# Mutating a nanobody against the phosphocarrier protein HPr

The target is the phosphocarrier protein HPr from Rossellomorea.

Target sequence: MRVQKVNICLIRGLSATNTSYFVQRARSFSSHVTLYKEGCCANGKDLMEVLDLDVRFGNHVTVMTEGEDESHAIVALVALLSGS

Starting nanobody, numbered sequentially along the chain: QVQLVESGGGLVQAGGSLRLSCAASGFTLRLAALAWFRRAPGKEREFVAAIMWFFGTTYYADSVKGRFTISRDHAKNTVSLQMNSLRPEDTAVYYCAANRPPSRYPAEEEKYDYWGQGTRVTVSA

Computed backbone of the complex, before any changes:
Amino acid sequence: MRVQKVNICLIRGLSATNTSYFVQRARSFSSHVTLYKEGCCANGKDLMEVLDLDVRFGNHVTVMTEGEDESHAIVALVALLSGS
Amino acid sequence: QVQLVESGGGLVQAGGSLRLSCAASGFTLRLAALAWFRRAPGKEREFVAAIMWFFGTTYYADSVKGRFTISRDHAKNTVSLQMNSLRPEDTAVYYCAANRPPSRYPAEEEKYDYWGQGTRVTVSA
């Protein structure tokens, strides 16, 4: 399992467009993906769960990946959340 | 093969206490949530409590807050439900459930992929 805390540098946070892109990218990995914010989880491959997490600019979000490609998944997904 | 095995059910008098246990095998619990649901005779299955394995965050149905405590044991790969101040209305079959990864909505039974066989709890007046 890989765990990384991210400061959200996306000015609009995870807007509808950004969330769709994140979820699509997360689904390309075989690993499980979880976002954790302020005591709430979201399945990172579930669009509505990620939208309902209400991730905003300047929030701290923990990304967790677990599976065969967990190390590749966490690098790619953290880069998206950091605005890379 | 994923297995969830409940234990600790039985007959207890109102006001008494009982401790249920759920042993998990066949998968890694680090990125998982575990929950207790219950079904009283003639009723729909309802949420009781949940715990996120990694962070230890807990959730409770309003009807059990202050009386029931969910906890985890990392060494044994078990989740327990301590049930205090039991009432006849707590009479039900109690089921352990799990999902990977954890859901945003821990009280929704549709979010859980793995279920135990259940353990019967009877609370007599």
């Amino acid at each position: 399992m890989r765990v990384q805390k991210v400061n959200i540098c996306l000015i609009r946070g995870l807007s509808a467009t950004n969330t769709s892109y994140f979820v699509q990218r997360a689904r390309s990995f075989s690993s499980h993906v979880t976002l954790y914010k302020e005591g709430c989880c979201a399945n990172g491959k579930d669009l509505m769960e990620v939208l309902d997490l209400d991730v905003r600019f300047g929030n701290h979000v923990t990304v967790m990946t677990e599976g065969e490609d967990e190390s590749h998944a966490i690098v790619a997904l953290v880069a998206l959340l950091s605005g890379s | 093969q994923v297995q969830l095995v409940e234990s600790g059910g039985g007959l207890v008098q109102a006001g008494g206490s009982l401790r249920l246990s759920c042993a998990a095998s066949g998968f890694t619990l680090r990125l998982a949530a575990l929950a207790w649901f219950r079904r009283a005779p003639g009723k729909e299955r309802e949420f009781v409590a949940a715990i996120m394995w990694f962070f230890g965050t807990t959730y409770y149905a309003d009807s059990v807050k202050g009386r029931f405590t969910i906890s985890r044991d990392h060494a044994k790969n078990t989740v327990s439900l301590q049930m205090n101040s039991l009432r006849p209305e707590d009479t039900a079959v109690y089921y352990c459930a799990a999902n990977r990864p954890p859901s945003r909505y821990p009280a929704e039974e549709e979010k859980y992929d793995y279920w135990g066989q259940g353990t019967r709890v009877t609370v007599s007046a």

Every structure and binding outcome here comes from prediction, and none from measurement.

Step 1. R30F replaces an arginine in the binder's CDR1 that rests against target M1 and forms a salt bridge with target E66. The mutation is expected to weaken the complex greatly. The variant cannot be placed reliably on the target, so its contacts are unknown. A likely cause is that a bulky ring offers the E66 carboxylate neither a charge nor a hydrogen bond. The starting design remains the running best.

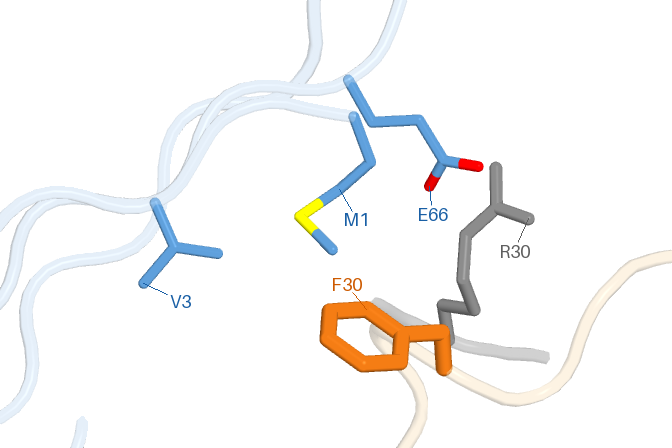
R30F is shown with target M1, V3 and E66, with the old side chain in gray, the new one in orange and target residues in blue. These views use one predicted model apiece and draw its polar contacts as dashes; the description keeps to bonds found in a majority of the models.

Step 2. L31F/S103T changes two binder loops. L31 in CDR1 lies against target M1, H32, T34, M64 and E66, while S103 in CDR3 hydrogen-bonds to target E49. Following these mutations, the target is predicted to be bound worse than by the running best. No dependable binding geometry emerges. Both replacements add bulk and might crowd the interface, but this step cannot divide the blame between them.

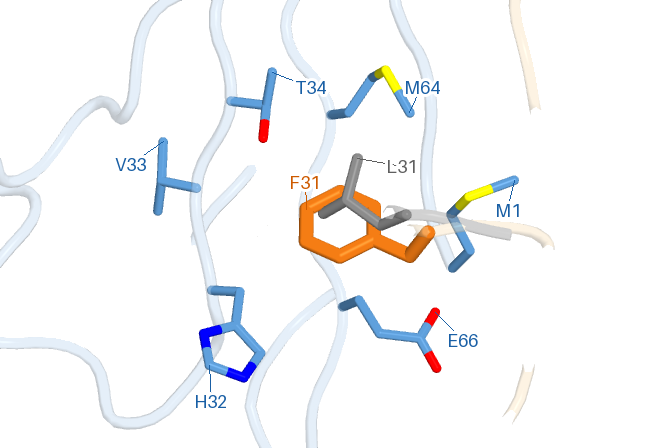
L31F is shown with target M1, H32, V33, T34, M64 and E66.

Step 3. R30S/M52I alters the arginine that meets target M1 and E66, together with a CDR2 methionine that touches target Y36 and C41. For this variant, predicted binding improves. Binder S30 still touches M1 and holds E66 by a hydrogen bond in place of the salt bridge, while I52 keeps only the C41 contact. Shorter side chains may lose less freedom on binding, and serine, unlike phenylalanine, remains a polar partner for E66. Neither mutation can be credited alone, and both are carried forward in the new running best.

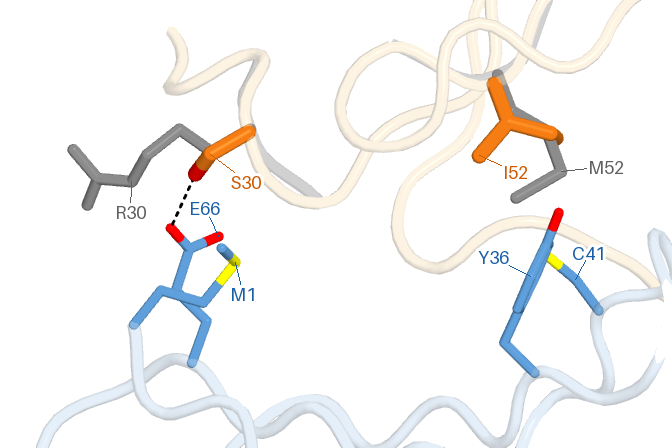
R30S/M52I is shown with target M1, Y36, C41 and E66.

Step 4. S103T, now on its own, adds a methyl group to the binder serine that hydrogen-bonds to target E49. The prediction marks it as affinity-reducing. T103 still makes that hydrogen bond, so the contacts do not explain the loss. Threonine's branch next to the backbone may suit the loop's shape less well. This mutation could have contributed to the result of step 2, although the effect of L31F remains unknown.

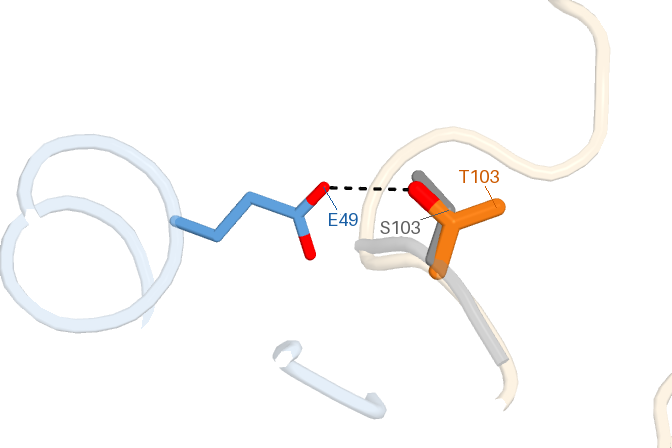
S103T is shown with target E49.

Step 5. Here P101A is examined, at a CDR3 proline that sits against target H32 and N43. Modelled binding is sharply diminished, and the alanine variant has no trustworthy position on the target. Alanine offers less surface to H32 and also frees a backbone that proline's ring restrains. Either effect could contribute.

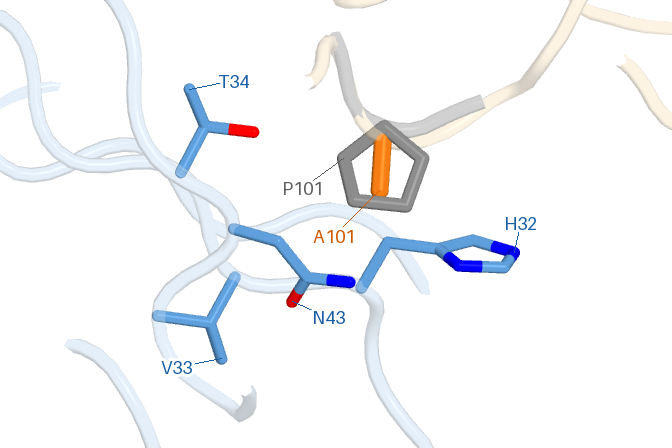
P101A is shown with target H32, V33, T34 and N43.

Step 6. K111Y exchanges the CDR3 lysine that forms a salt bridge with target E49 for a tyrosine. A much weaker complex is expected, and the structure is too uncertain to show what Y111 touches. E49 lies on a helical stretch of the target close to another acidic residue, D52. A flexible, positively charged side chain probably complements that patch in a way a neutral ring cannot.

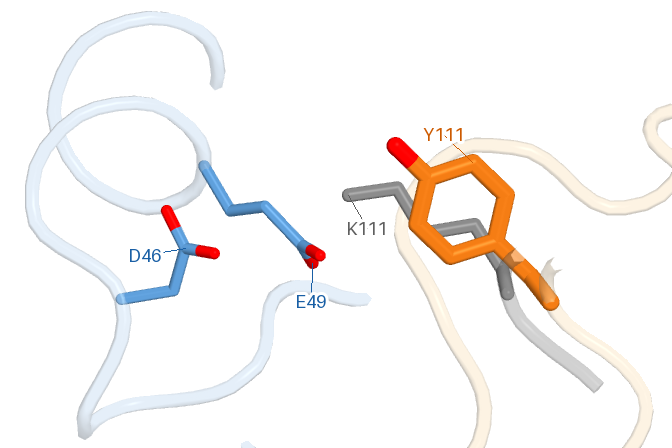
K111Y is shown with target D46 and E49.

Step 7. Y105R replaces a CDR3 tyrosine that leans on target E49 and hydrogen-bonds to target D52. After this mutation, the target is predicted to be bound far worse than by the running best. The arginine's contacts cannot be assigned with confidence. An opposite charge is apparently not enough beside these acidic residues, and the site may depend on the flat ring and the placement of its hydroxyl.

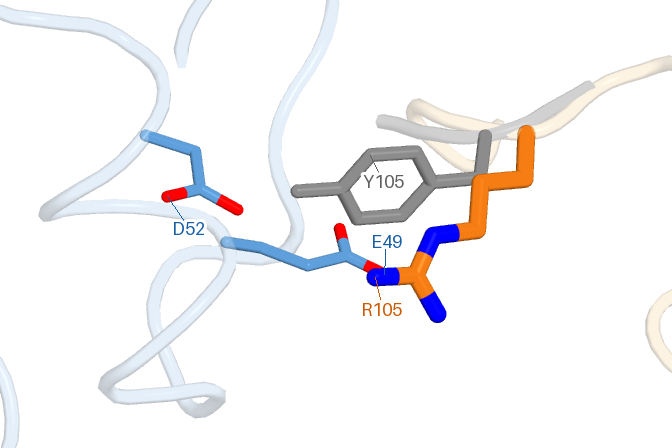
Y105R is shown with target E49 and D52.

Step 8. Y105H puts histidine at the same binder position, where tyrosine spans target E49 and D52. For this variant, computed binding deteriorates severely, again without a reliable structure. Histidine is aromatic and can form hydrogen bonds, but it is shorter than tyrosine. Taken with step 7, this suggests that the position needs both a ring against E49 and enough reach to donate a hydrogen bond to D52.

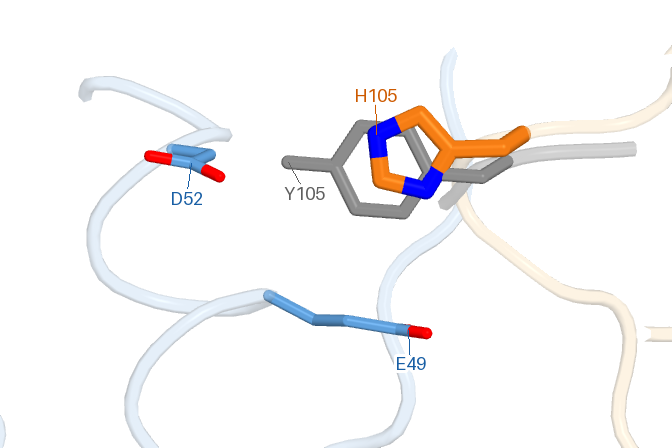
Y105H is shown with target E49 and D52.

Step 9. S103H swaps the binder serine that hydrogen-bonds to target E49 for histidine. The mutation is predicted to be affinity-reducing. H103 only grazes target C41 and E49, and the hydrogen bond is gone. The salt bridge from binder K111 to E49 also disappears, a reminder that a mutation can cost contacts made by other residues. Since threonine also does worse than serine, limited room in this part of the loop is a plausible explanation.

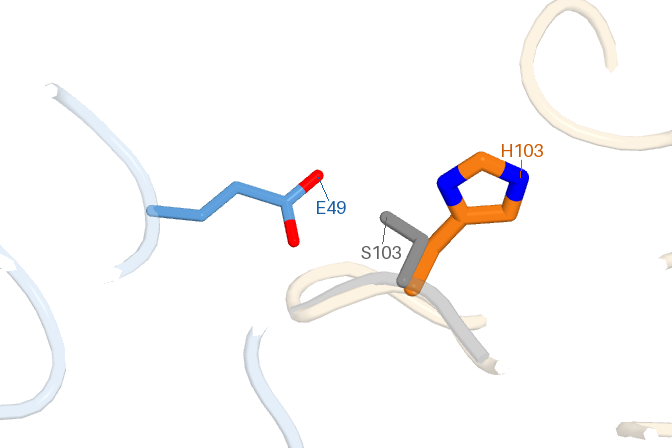
S103H is shown with target E49.

Step 10. Here P101I is examined, replacing the binder proline next to target H32 and N43 with a branched hydrophobic residue. Predicted binding is greatly diminished, and no credible arrangement of the complex results. Isoleucine has more nonpolar surface than alanine, yet it too falls far short of proline. Side-chain shape or backbone preference therefore seems to matter more here than hydrophobicity alone.

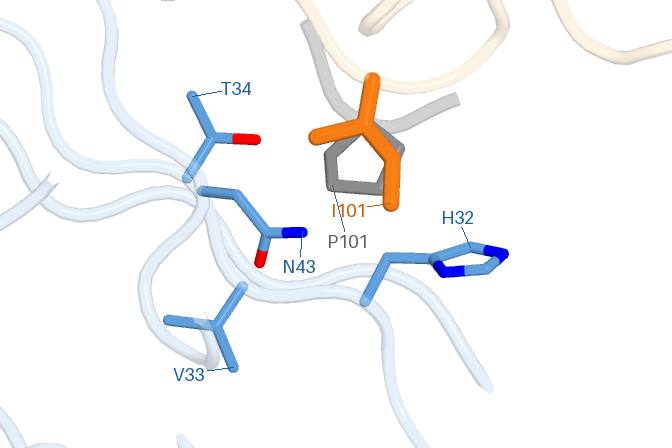
P101I is shown with target H32, V33, T34 and N43.

Step 11. F55A substitutes alanine for a CDR2 phenylalanine that nestles against target Y36, T62 and M64. It is expected to weaken the complex substantially, and the variant's placement is unresolved. These target residues lie in strands and offer a largely nonpolar surface, which a phenyl ring can shield from water. A methyl group probably leaves most of it uncovered.

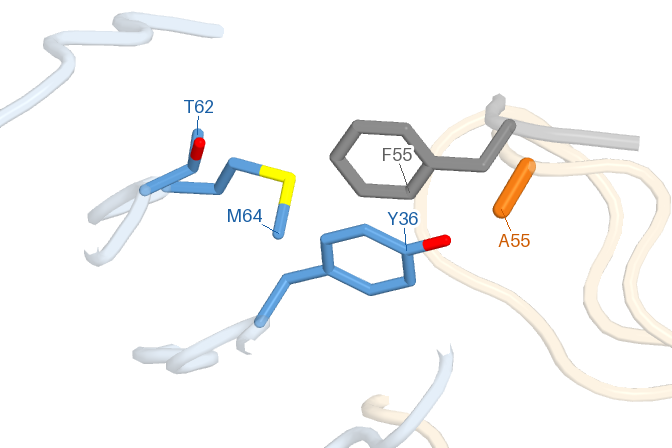
F55A is shown with target Y36, T62 and M64.

Step 12. P102L changes the CDR3 proline that touches target C41. With this mutation, the target is predicted to be bound worse than by the running best. L102 reaches target T34 as well as C41, and binder R104 gains contact with target D52, including a hydrogen bond to its backbone. However, R104 no longer rests against C41, and binder T57 loses touch with target G39. The larger residue may shift the loop at a cost that the new contacts do not repay.

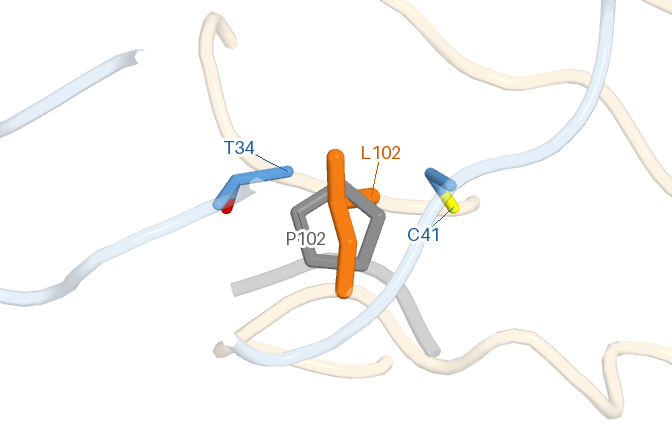
P102L is shown with target T34 and C41.

Step 13. T28G/R104P pairs mutations in CDR1 and CDR3. Binder T28 touches target E66, while R104 lies along target C40, C41 and E49 and hydrogen-bonds to E49 through its own backbone. For this variant, modelled binding deteriorates steeply, and no contacts can be read reliably. Proline has no backbone NH to donate to E49, which makes R104P a reasonable suspect. Glycine could also loosen CDR1, however, and the two effects are not separated.

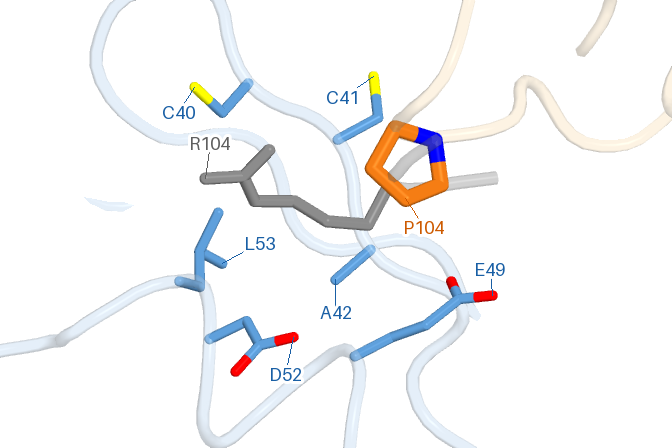
R104P is shown with target C40, C41, A42, E49, D52 and L53.

Step 14. L31Q puts a polar amide in place of the binder leucine that contacts target M1, H32, T34, M64 and E66. The prediction is roughly affinity-neutral. Q31 hydrogen-bonds to T34 and to the backbone of M64, and it stays against M64 and E66. Meanwhile, binder R100 loses its salt bridge with E66. The new polar bonds seem to offset the lost packing and charge pairing. The running best keeps L31.

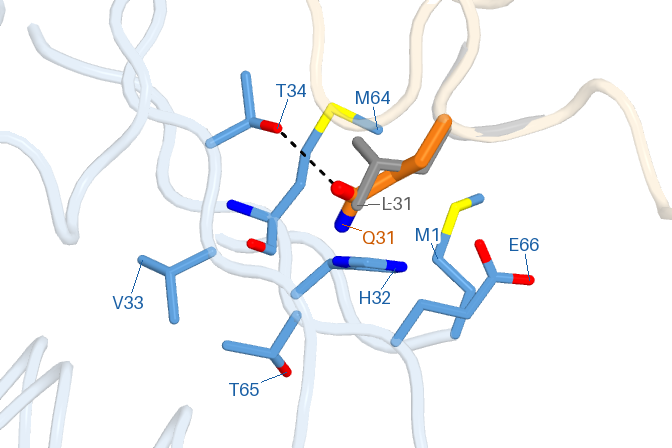
L31Q is shown with target M1, H32, V33, T34, M64, T65 and E66.

Step 15. Here T28S/T57Y is examined. Binder T28 rests against target E66, and T57 in CDR2 hydrogen-bonds to target Y36 while touching target G39. Computed binding is heavily diminished, leaving the geometry of the complex in doubt. Tyrosine may be too large for the place where threonine meets Y36, though a cost from removing the methyl group of T28 cannot be excluded.

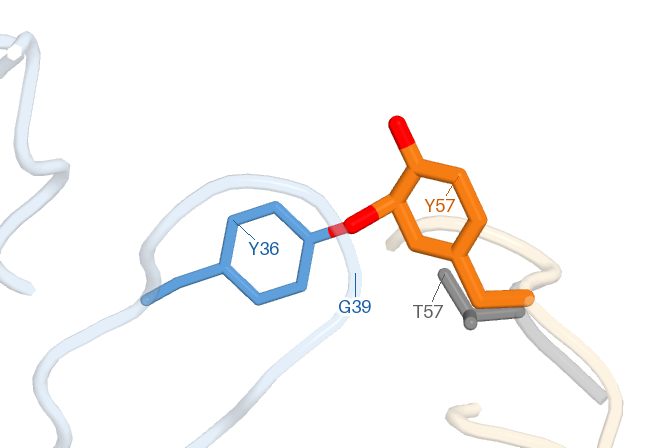
T57Y is shown with target Y36 and G39.

Step 16. Y59W/S103K replaces two hydroxyl-bearing binder residues: Y59, which hydrogen-bonds to the backbone of target G39, and S103, which hydrogen-bonds to target E49. Following these mutations, the target is expected to be bound far worse than by the running best. The model gives no firm picture of the contacts. Tryptophan cannot put a donor where tyrosine's hydroxyl sits, and lysine, despite its complementary charge, may be too large for position 103. Either or both could be responsible.

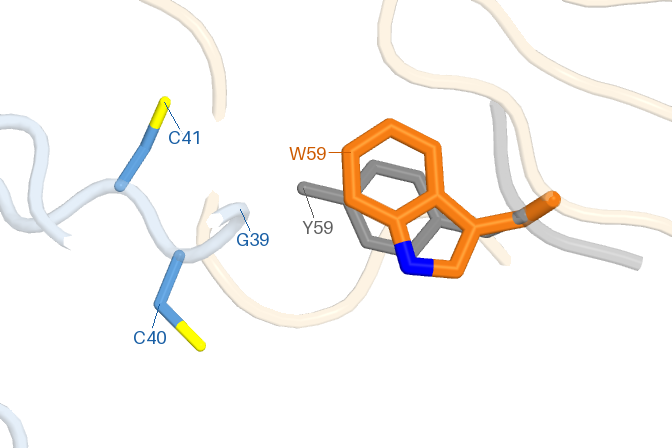
Y59W is shown with target G39, C40 and C41.

Step 17. P101Y introduces tyrosine in place of the binder proline that meets target H32 and N43. It is expected to strengthen the complex greatly. Y101 stays against H32 and adds a hydrogen bond to target E66. Binder R104 now touches target D52 and hydrogen-bonds to its backbone. In CDR1, S30 lets go of target M1 and E66, and L31 loses target M64. Tyrosine probably succeeds by combining a flat ring with a hydroxyl that reaches E66, whereas alanine and isoleucine give up proline's rigidity without that compensation. P101Y joins the running best.

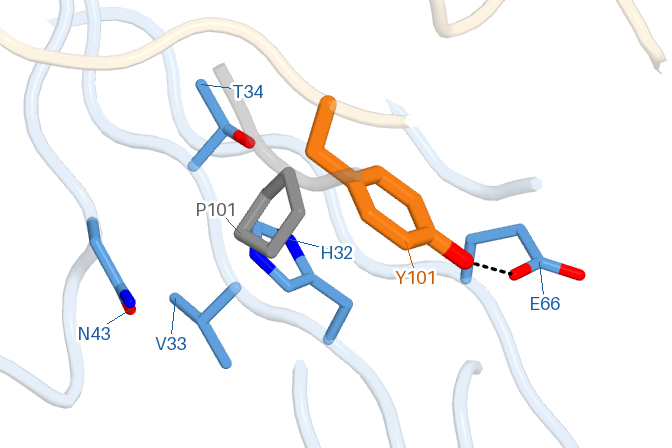
P101Y is shown with target H32, V33, T34, N43 and E66.

Step 18. E108R reverses the charge of a CDR3 glutamate that has no lasting contact with the target. The mutation is predicted to be affinity-enhancing. R108 makes no persistent contact either, so direct interactions do not explain the gain. A more positive loop may be better attracted to the acidic patch around target E49 and D52, or the loop's own shape may benefit. E108R is carried forward.

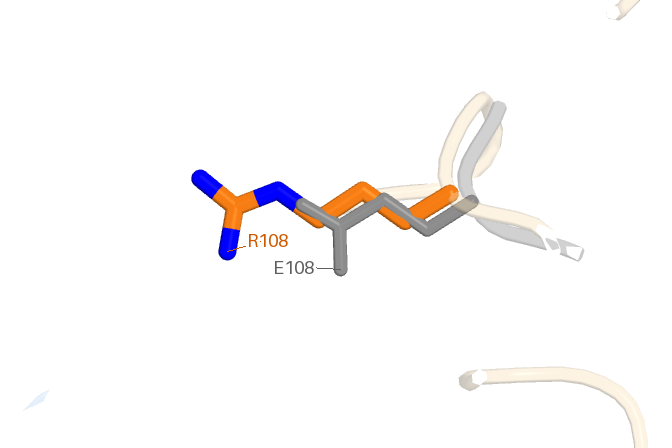
E108R is shown with no target residue close enough to be drawn.

The best design overall is R30S/M52I/P101Y/E108R. It is predicted to bind far better than the starting nanobody, and its interface is modelled with confidence.

Final sequence: QVQLVESGGGLVQAGGSLRLSCAASGFTLSLAALAWFRRAPGKEREFVAAIIWFFGTTYYADSVKGRFTISRDHAKNTVSLQMNSLRPEDTAVYYCAANRYPSRYPAREEKYDYWGQGTRVTVSA

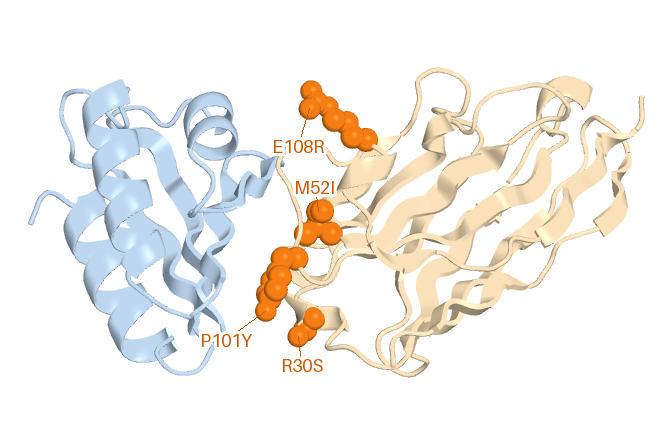
The whole final complex is shown with the target in pale blue, the binder in pale orange and the side chains that differ from the start as orange spheres.

On the target's strands and neighbouring loops, the predictions favor hydrophobic cover combined with well-placed hydroxyls. Binder F55 supplies a large ring over target Y36, C41, T62 and M64, supported by binder L31, I52 and F54. Binder T57 and Y59 hydrogen-bond to target Y36 and the G39 backbone, respectively. At binder position 101, the favored residue is tyrosine, which lies against target H32 and reaches E66, with proline retained at 102. Position 31 accepts glutamine about as well as leucine.

At the target's acidic helix, the predictions favor binder Y105 spanning target E49 and D52, a lysine at 111 to pair with E49, and a small serine at 103. Binder R104 engages this region through both side chain and backbone, and arginine is preferred to glutamate at 108 even without a steady contact.

The binder mutations to avoid, according to the predictions, are phenylalanine at 30, alanine at 55, alanine or isoleucine at 101, leucine at 102, larger residues at 103, arginine or histidine at 105, and tyrosine at 111. Bulkier rings at 31, 57 and 59, proline at 104 and smaller residues at 28 also warrant caution, although the evidence against them comes only from paired mutations.